The target was a putative lipoprotein from Paracidovorax avenae.

Target sequence: MKHFAIAASIAVAALASFPAEARTPVPVINLAHIAIPASPSQGRTDAQVRQAITMAAQAKGWTVAAPEAGKLVATLNVRGKHTVVVDIPYDSRSYSLLYRDSANMKYSQVNGEAVIHPNYNRWAQDLRVAIDQELLRTAPL

Starting nanobody, numbered sequentially rather than by an antibody scheme: QVQLVESGGGLVQAGGSLRLSCAASGFISNILILAWYRQAPGKEREWVAAIIVLENIIKYADSVKGRFTISRDNAKNTVYLQMNSLKPEDTAVYYCYVQDYDDYWGQGTQVTVSA

Computed backbone of the complex, before any changes:
């Protein structure tokens, strides 16, 4: 009994069209002095800002520490393989998301500029968006 | 879908100038970085100049400071690299890069600087 071989067209993935690592390092973005919108009725306290940042960061999977007044440190571990750490100085009127440290993110100095895996900038921006949304949601009446 | 198209490369003598252009087609929102990279034969692709959009900061690699200028024209959706005082060491394929939530790369344009 003859079996016909199924002539399936092999779809060759175009993986060779990607850059060598598919993840060329990019300049690190530091999000400094992000303004906190004034509440219509009253301002915010430092404690209200700290709480909103902490809640937003935790909801996005970051672990948050408060080593001193006016500063948080947030850590994200991605699938146990990548770690990023940001400093979050804050007060009642502004906060920042500043690169602090990372593991397995190809962080280096290239031509006088700190560079990192592009995902750091995306994760920092995602955290920024979450914090801004929580500050809006928790604005003092 | 976004496509980036570089132009303005070519052959130039040392000390000369070139202006690279990068035209973006398609819609790009929430741009984080606009940048130029270069890759010389046998080397890794390296960062050259960047506009960090949210910080409104322009940065240059040390090897090109004072010689290269990055700029943008939002009305034309175009990024430029003015390259002055070119050196043979600047010979490379130059790539336009845009970071949104995705990475967008152009196909590259060759710059060759002869002694």
């Amino acid at each position: 009994m003859k079996h016909f071989a199924i002539a399936a067209s092999i779809a060759v993935a175009a993986l060779a069209s990607f850059p060598a690592e598919a993840r060329t390092p990019v300049p690190v973005i530091n999000l400094a002095h992000i303004a906190i919108p004034a509440s219509p009725s009253q301002g915010r306290t430092d404690a209200q800002v700290r709480q909103a940042i902490t809640m937003a960061a935790q909801a996005k999977g970051w672990t948050v520490a408060a080593p001193e007044a006016g500063k948080l440190v947030a850590t994200l571990n991605v699938r146990g393989k990548h770690t990023v750490v940001v400093d979050i100085p804050y007060d009642s009127r502004s906060y920042s998301l500043l690169y602090r440290d990372s593991a397995n993110m190809k962080y280096s100095q290239v031509n006088g500029e700190a560079v990192i895996h592009p995902n750091y900038n995306r994760w920092a921006q995602d955290l920024r968006v979450a914090i801004d949304q929580e500050l809006l949601r928790t604005a003092p009446l | 879908q976004v496509q980036l198209v570089e132009s303005g490369g070519g052959l130039v003598q040392a000390g000369g100038s070139l202006r690279l252009s990068c035209a973006a087609s398609g819609f790009i929102s929430n741009i984080l970085i606009l940048a130029w990279y270069r890759q010389a034969p046998g080397k890794e692709r390296e960062w050259v100049a960047a506009i960090i959009v949210l910080e409104n900061i322009i940065k240059y690699a040390d090897s090109v400071k004072g010689r290269f200028t990055i700029s943008r024209d939002n009305a034309k959706n175009t990024v430029y690299l003015q390259m002055n005082s070119l050196k043979p060491e600047d010979t490379a394929v130059y790539y336009c890069y845009v970071q949104d939530y995705d990475d967008y790369w152009g196909q590259g344009t060759q710059v060759t600087v002869s002694a």

All structures here were computer models, and all effects on binding were predicted from them rather than measured.

## Round 1: p.Glu55Gln

Following p.Glu55Gln, the target was predicted to be bound less well than by the parent, the best design so far and at this point the starting nanobody. In the binder's CDR2, Glu55 had rested against target Asn30 and hydrogen-bonded to its backbone. Glutamine, similar in size but neutral, kept the bond and lost the packing. A new contact between binder Tyr101 and target Asp126 apparently did not compensate, and the substitution was dropped.

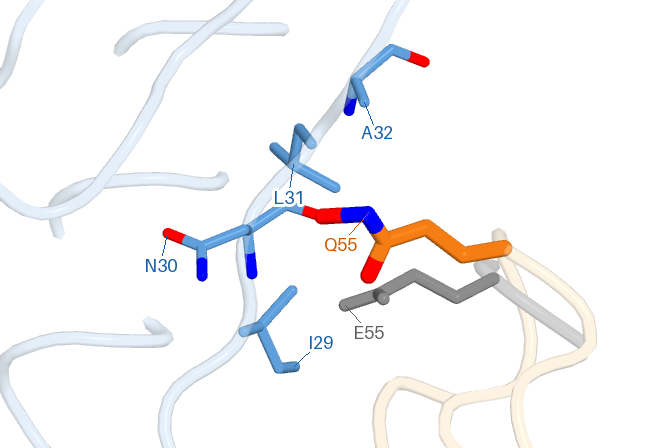
Close-up of p.Glu55Gln, with the old side chain in gray, the new one in orange, and target Ile29, Asn30, Leu31 and Ala32 in blue. Only one of the repeated predictions is pictured each time, with dashes for its possible hydrogen bonds; the description keeps to bonds found in a majority of the models.

## Round 2: p.Ile33Met

The p.Ile33Met substitution outperformed the parent in predicted binding. Ile33, in CDR1, had lain against a hydrophobic stretch of the target formed by Val26, Pro27 and Ile29, and methionine touched the same residues. The contacts alone therefore did not explain the gain, although a longer, unbranched side chain may have settled more comfortably onto that surface. Met33 was carried forward.

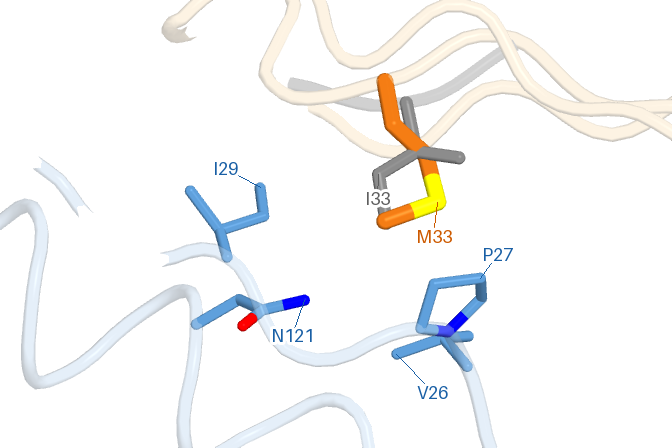
Close-up of p.Ile33Met with target Val26, Pro27, Ile29 and Asn121.

## Round 3: p.Glu55Gln

When the Met33 parent underwent p.Glu55Gln, its complex with the target was expected to form less readily. Here Glu55 had packed against target Ile29 and Asn30 and bonded to the Asn30 backbone. Gln55 instead lay against target Leu31 and bonded to the backbone of Ala32, while binder Leu54 lost its hold on target Leu31 and Gln125. The new contacts seemed to come at the neighbour's expense, and Glu55 stayed.

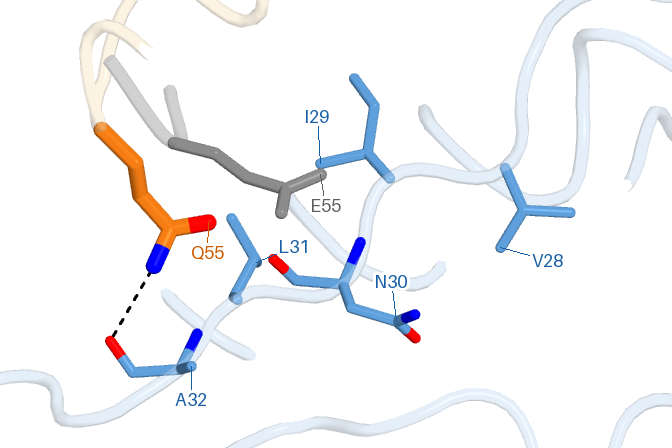
Close-up of p.Glu55Gln with the target segment from Val28 to Ala32.

## Round 4: p.Glu55Tyr

For p.Glu55Tyr, the prediction was greatly weakened binding relative to the parent. Tyrosine leaned on target Leu31 and gave up the glutamate's contacts with target Ile29 and Asn30, including the backbone hydrogen bond. Binder Leu54 again came away from target Leu31 and Gln125, and binder Tyr101 stopped packing against target Arg122. With the glutamine results, this suggested that a close fit at target Asn30 mattered and that a bulky ring disturbed it further. The parent was kept.

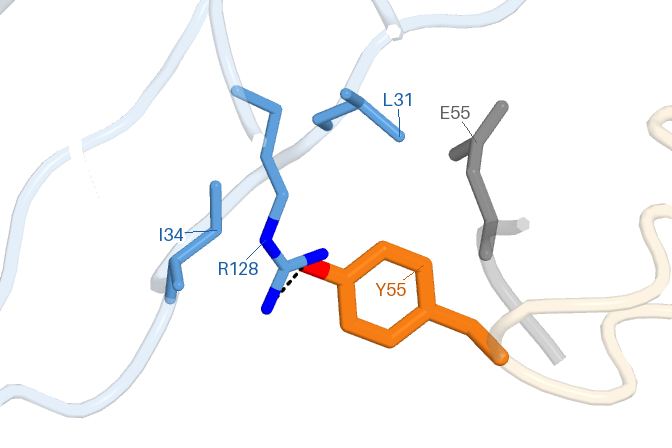
Close-up of p.Glu55Tyr, with the old binder laid onto the new pose and target Leu31, Ile34 and Arg128 drawn.

## Round 5: p.Leu54Gln

Variant p.Leu54Gln behaved in the model as a poorer binder than the parent. Leu54, in CDR2, had spanned target Ile29 and Leu31 in a loop and Gln125 on a helix. Glutamine exchanged that packing for a hydrogen bond to target Arg128, and binder Glu55 no longer packed against target Asn30. In this parent, the polar contact seemed an inadequate replacement for covering a largely hydrophobic patch, and leucine was retained.

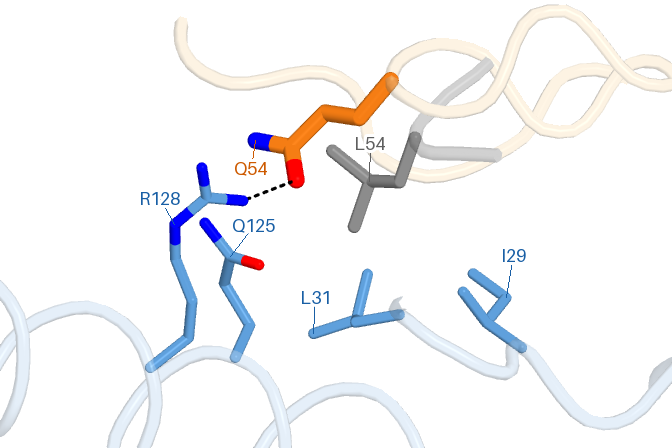
Close-up of p.Leu54Gln with target Ile29, Leu31, Gln125 and Arg128.

## Round 6: p.Leu54Gly

After p.Leu54Gly, the target was predicted to be held far less well than by the parent. With no side chain, Gly54 made no lasting contact where leucine had reached target Ile29, Leu31 and Gln125. Packing was also lost between binder Leu32 and target Asn121, and between binder Glu55 and target Asn30. Glycine probably both uncovered the patch and loosened CDR2. It was not carried forward.

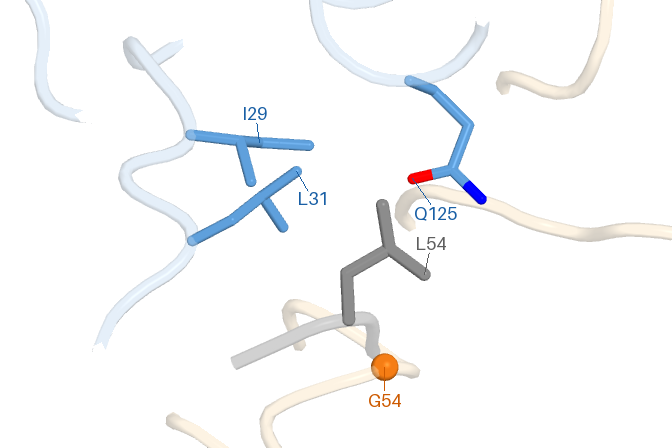
Close-up of p.Leu54Gly with target Ile29, Leu31 and Gln125.

## Round 7: p.Gln99Met

The p.Gln99Met substitution roughly matched the parent in computed binding. Gln99, in CDR3, had hydrogen-bonded to target Asn121 and to the backbone of target Pro118. Methionine replaced these bonds with packing against target Val26 and Pro118. Elsewhere, the backbone of binder Asp102 gained a bond to target Arg122, while binder Leu32 and Tyr101 lost their packing against target Asn121 and Arg122, respectively. Gains and losses appeared to cancel, and Gln99 remained.

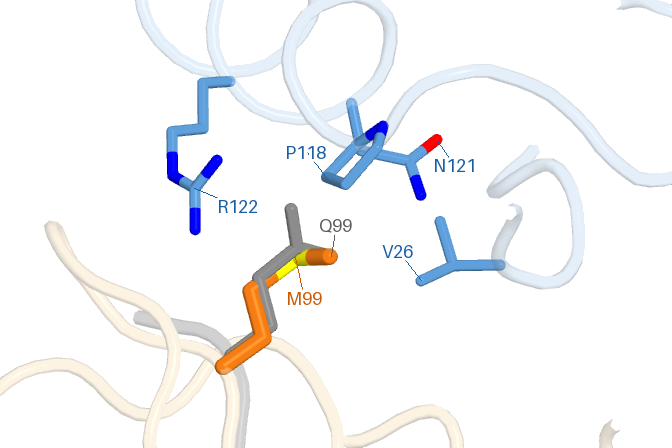
Close-up of p.Gln99Met with target Val26, Pro118, Asn121 and Arg122.

## Round 8: p.Asp100Ser

With p.Asp100Ser in the binder, the complex was expected to form more readily than the parent's. Asp100, in CDR3, had made no persistent contact with the target. With serine there, the backbones of binder Ser100 and Asp102 both hydrogen-bonded to target Arg122, although binder Tyr101 stopped packing against it. Because the new bonds came from the main chain, the small serine probably acted by letting the loop turn its carbonyls toward the arginine. Ser100 joined Met33 in the new parent.

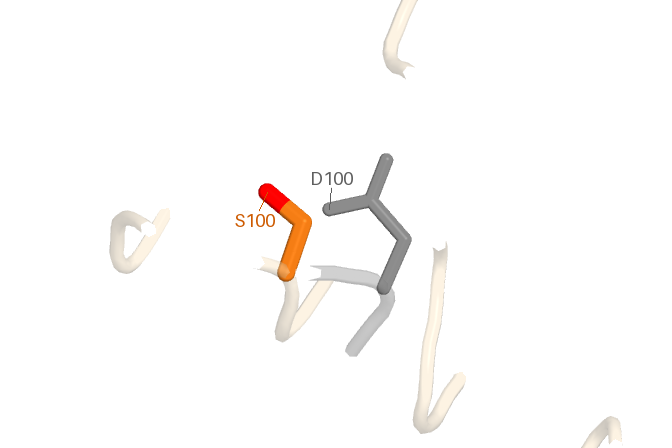
Close-up of p.Asp100Ser, with no target residue near enough to be drawn.

## Round 9: p.Tyr97Val

For p.Tyr97Val, predicted binding fell far below the parent's. Tyr97, at the base of CDR3, had packed against target Val26. The variant could not be placed on the target with confidence, so its contacts were unknown. Valine is hydrophobic but much shorter, and may have failed to reach the target or to support the loop. Tyrosine was kept.

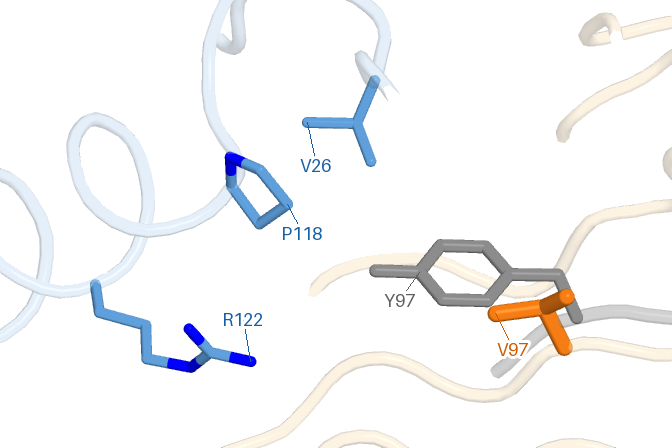
Close-up of p.Tyr97Val with target Val26, Pro118 and Arg122.

## Round 10: p.Tyr97Glu

Variant p.Tyr97Glu was modelled as a severely compromised binder compared with the parent. Again no reliable arrangement of the complex emerged, so any explanation was tentative. A carboxylate would be costly to bury beside target Val26, but the nonpolar valine had also fared badly, making loss of the aromatic ring the simplest shared cause. The parent was unchanged.

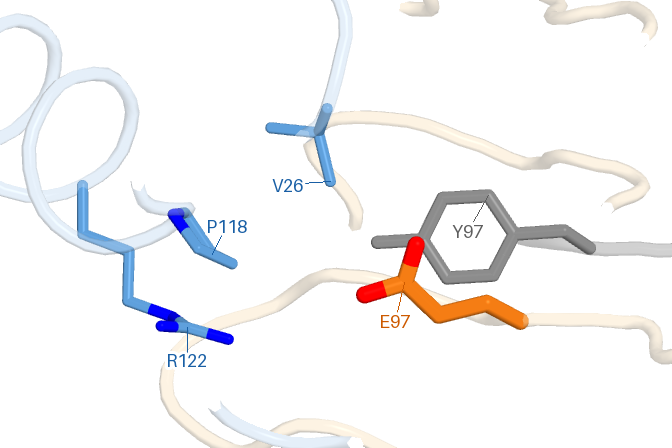
Close-up of p.Tyr97Glu with target Val26, Pro118 and Arg122.

## Round 11: p.Leu32Glu

Following p.Leu32Glu, the target was predicted to be bound far more weakly than by the parent. Leu32, in CDR1, had lain along the target helix against Asn121, Arg122 and Gln125. Glutamate kept only the packing against Arg122, without forming a salt bridge, and the backbone of binder Asp102 lost its bond to that arginine. Although these target residues are polar, their aliphatic portions probably offered a surface better suited to leucine than to a charged group. Leu32 stayed.

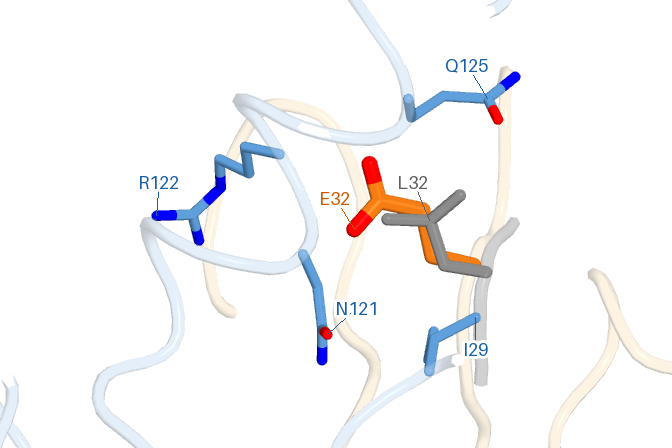
Close-up of p.Leu32Glu with target Ile29, Asn121, Arg122 and Gln125.

## Round 12: p.Leu54Gln

Made on the parent that now carried Ser100, p.Leu54Gln came out about level with it in predicted binding. Leu54 had packed against target Leu31 and Gln125, whereas glutamine only grazed those residues and target Arg128. The contacts did not readily explain why this cost so little compared with round 5. Leucine was not engaging target Ile29 in this parent, so there may have been less to lose. Leu54 was retained.

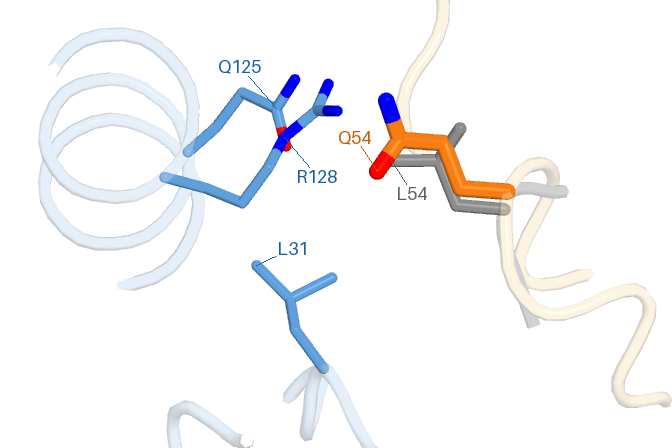
Close-up of p.Leu54Gln with target Leu31, Gln125 and Arg128.

## Round 13: p.Ser100Val

When the parent underwent p.Ser100Val, the complex was expected to form less readily. The backbone bonds from binder positions 100 and 102 to target Arg122 disappeared, leaving valine with no stable target contact. Binder Tyr101 resumed packing against the arginine, and binder Leu32 came off it. The loop's contacts thus resembled those seen with Asp100, suggesting that removing the charge was not enough and that serine's small size or hydroxyl mattered. Ser100 was kept.

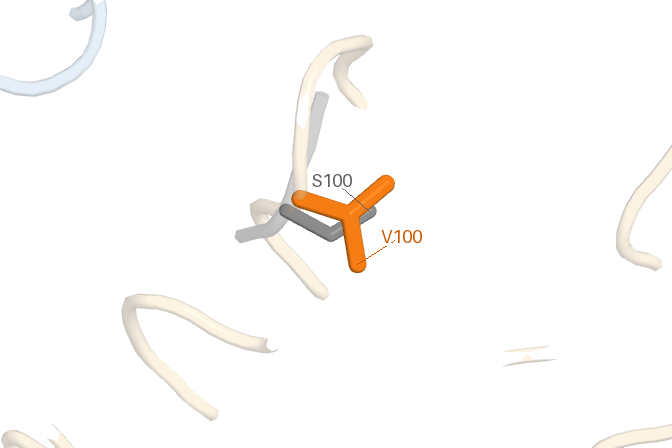
Close-up of p.Ser100Val, with no target residue close enough to be shown.

## Round 14: p.Tyr101Pro

For p.Tyr101Pro, the prediction was improved binding relative to the parent. This CDR3 position hydrogen-bonded through its backbone to target Arg122 both before and after, as proline can still do through its carbonyl. The unchanged contacts did not explain the gain. Proline may have steadied the loop, or the loop may have benefited from shedding a large aromatic ring that no longer packed against the target. Pro101 was carried forward.

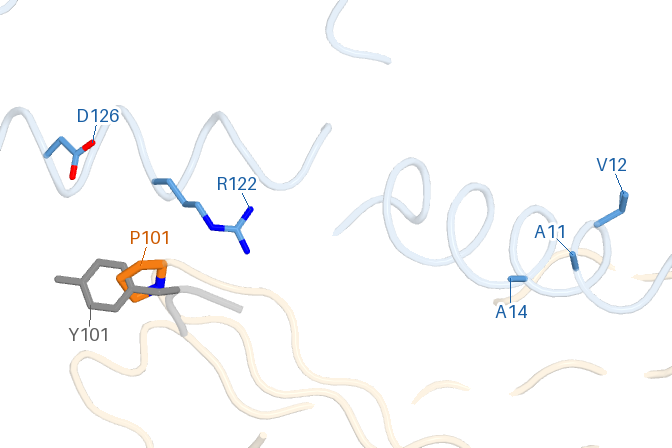
Close-up of p.Tyr101Pro with target Ala11, Val12, Ala14, Arg122 and Asp126.

## Round 15: p.Pro101Ile

Variant p.Pro101Ile behaved in the model as a binder about equivalent to the parent. Isoleucine preserved the backbone bond to target Arg122, and binder Asp103 gained a salt bridge to target Arg23 with no evident net benefit. The previous gain was therefore unlikely to require proline itself. Both residues are smaller than tyrosine and restrict the backbone more, and either property could have helped. Pro101 remained.

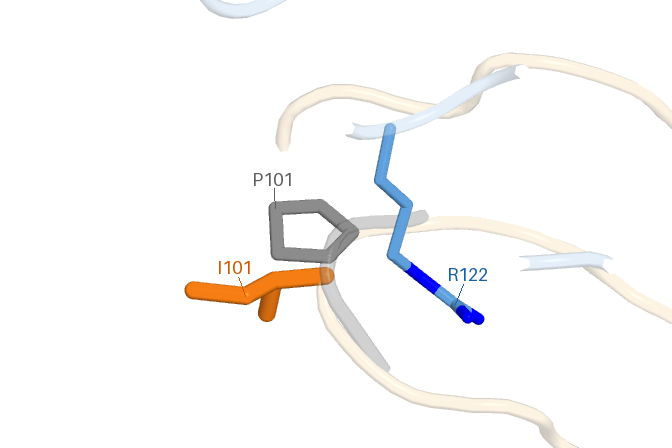
Close-up of p.Pro101Ile with target Arg122.

## The final design and what the target favored

The best design overall was p.Ile33Met + p.Asp100Ser + p.Tyr101Pro. It was predicted to bind far better than the starting nanobody, and its interface was modelled with confidence.

Final sequence: QVQLVESGGGLVQAGGSLRLSCAASGFISNILMLAWYRQAPGKEREWVAAIIVLENIIKYADSVKGRFTISRDNAKNTVYLQMNSLKPEDTAVYYCYVQSPDDYWGQGTQVTVSA

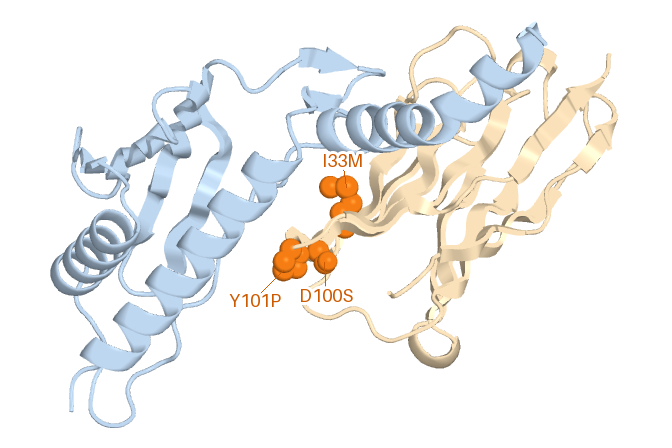
The whole final complex, with the target in pale blue, the binder in pale orange and the side chains that differ from the start as orange spheres.

The predictions favored a binder that covered the target's loop from Val26 to Leu31, and the adjacent helix, with sizeable, mostly nonpolar side chains. On the binder, that meant methionine over isoleucine at 33, the aromatic Tyr97 against target Val26, and Leu32 along the helix. Leucine was also the safest choice at binder position 54, where glutamine was tolerated in only one of two parents. At 55, glutamate fitted against target Asn30 was preferred to either glutamine or tyrosine.

Around target Arg122, the predictions favored a CDR3 that offered its backbone at positions 100 to 102, with a small serine at 100 and proline or isoleucine at 101. Binder position 99 accepted either glutamine's hydrogen bonds or methionine's packing. Other contacts in the final model were never varied, so their importance remained untested. These included salt bridges from binder Asp103 to target Arg122 and from binder Lys59 to target Glu113, along with packing by the framework aromatics Tyr37, Trp47 and Trp105.

The changes to the binder that the predictions most disfavored were valine or glutamate in place of Tyr97, glutamate at 32, glycine at 54 and tyrosine at 55. Glutamine at 55 and valine at 100 carried smaller but clear predicted penalties.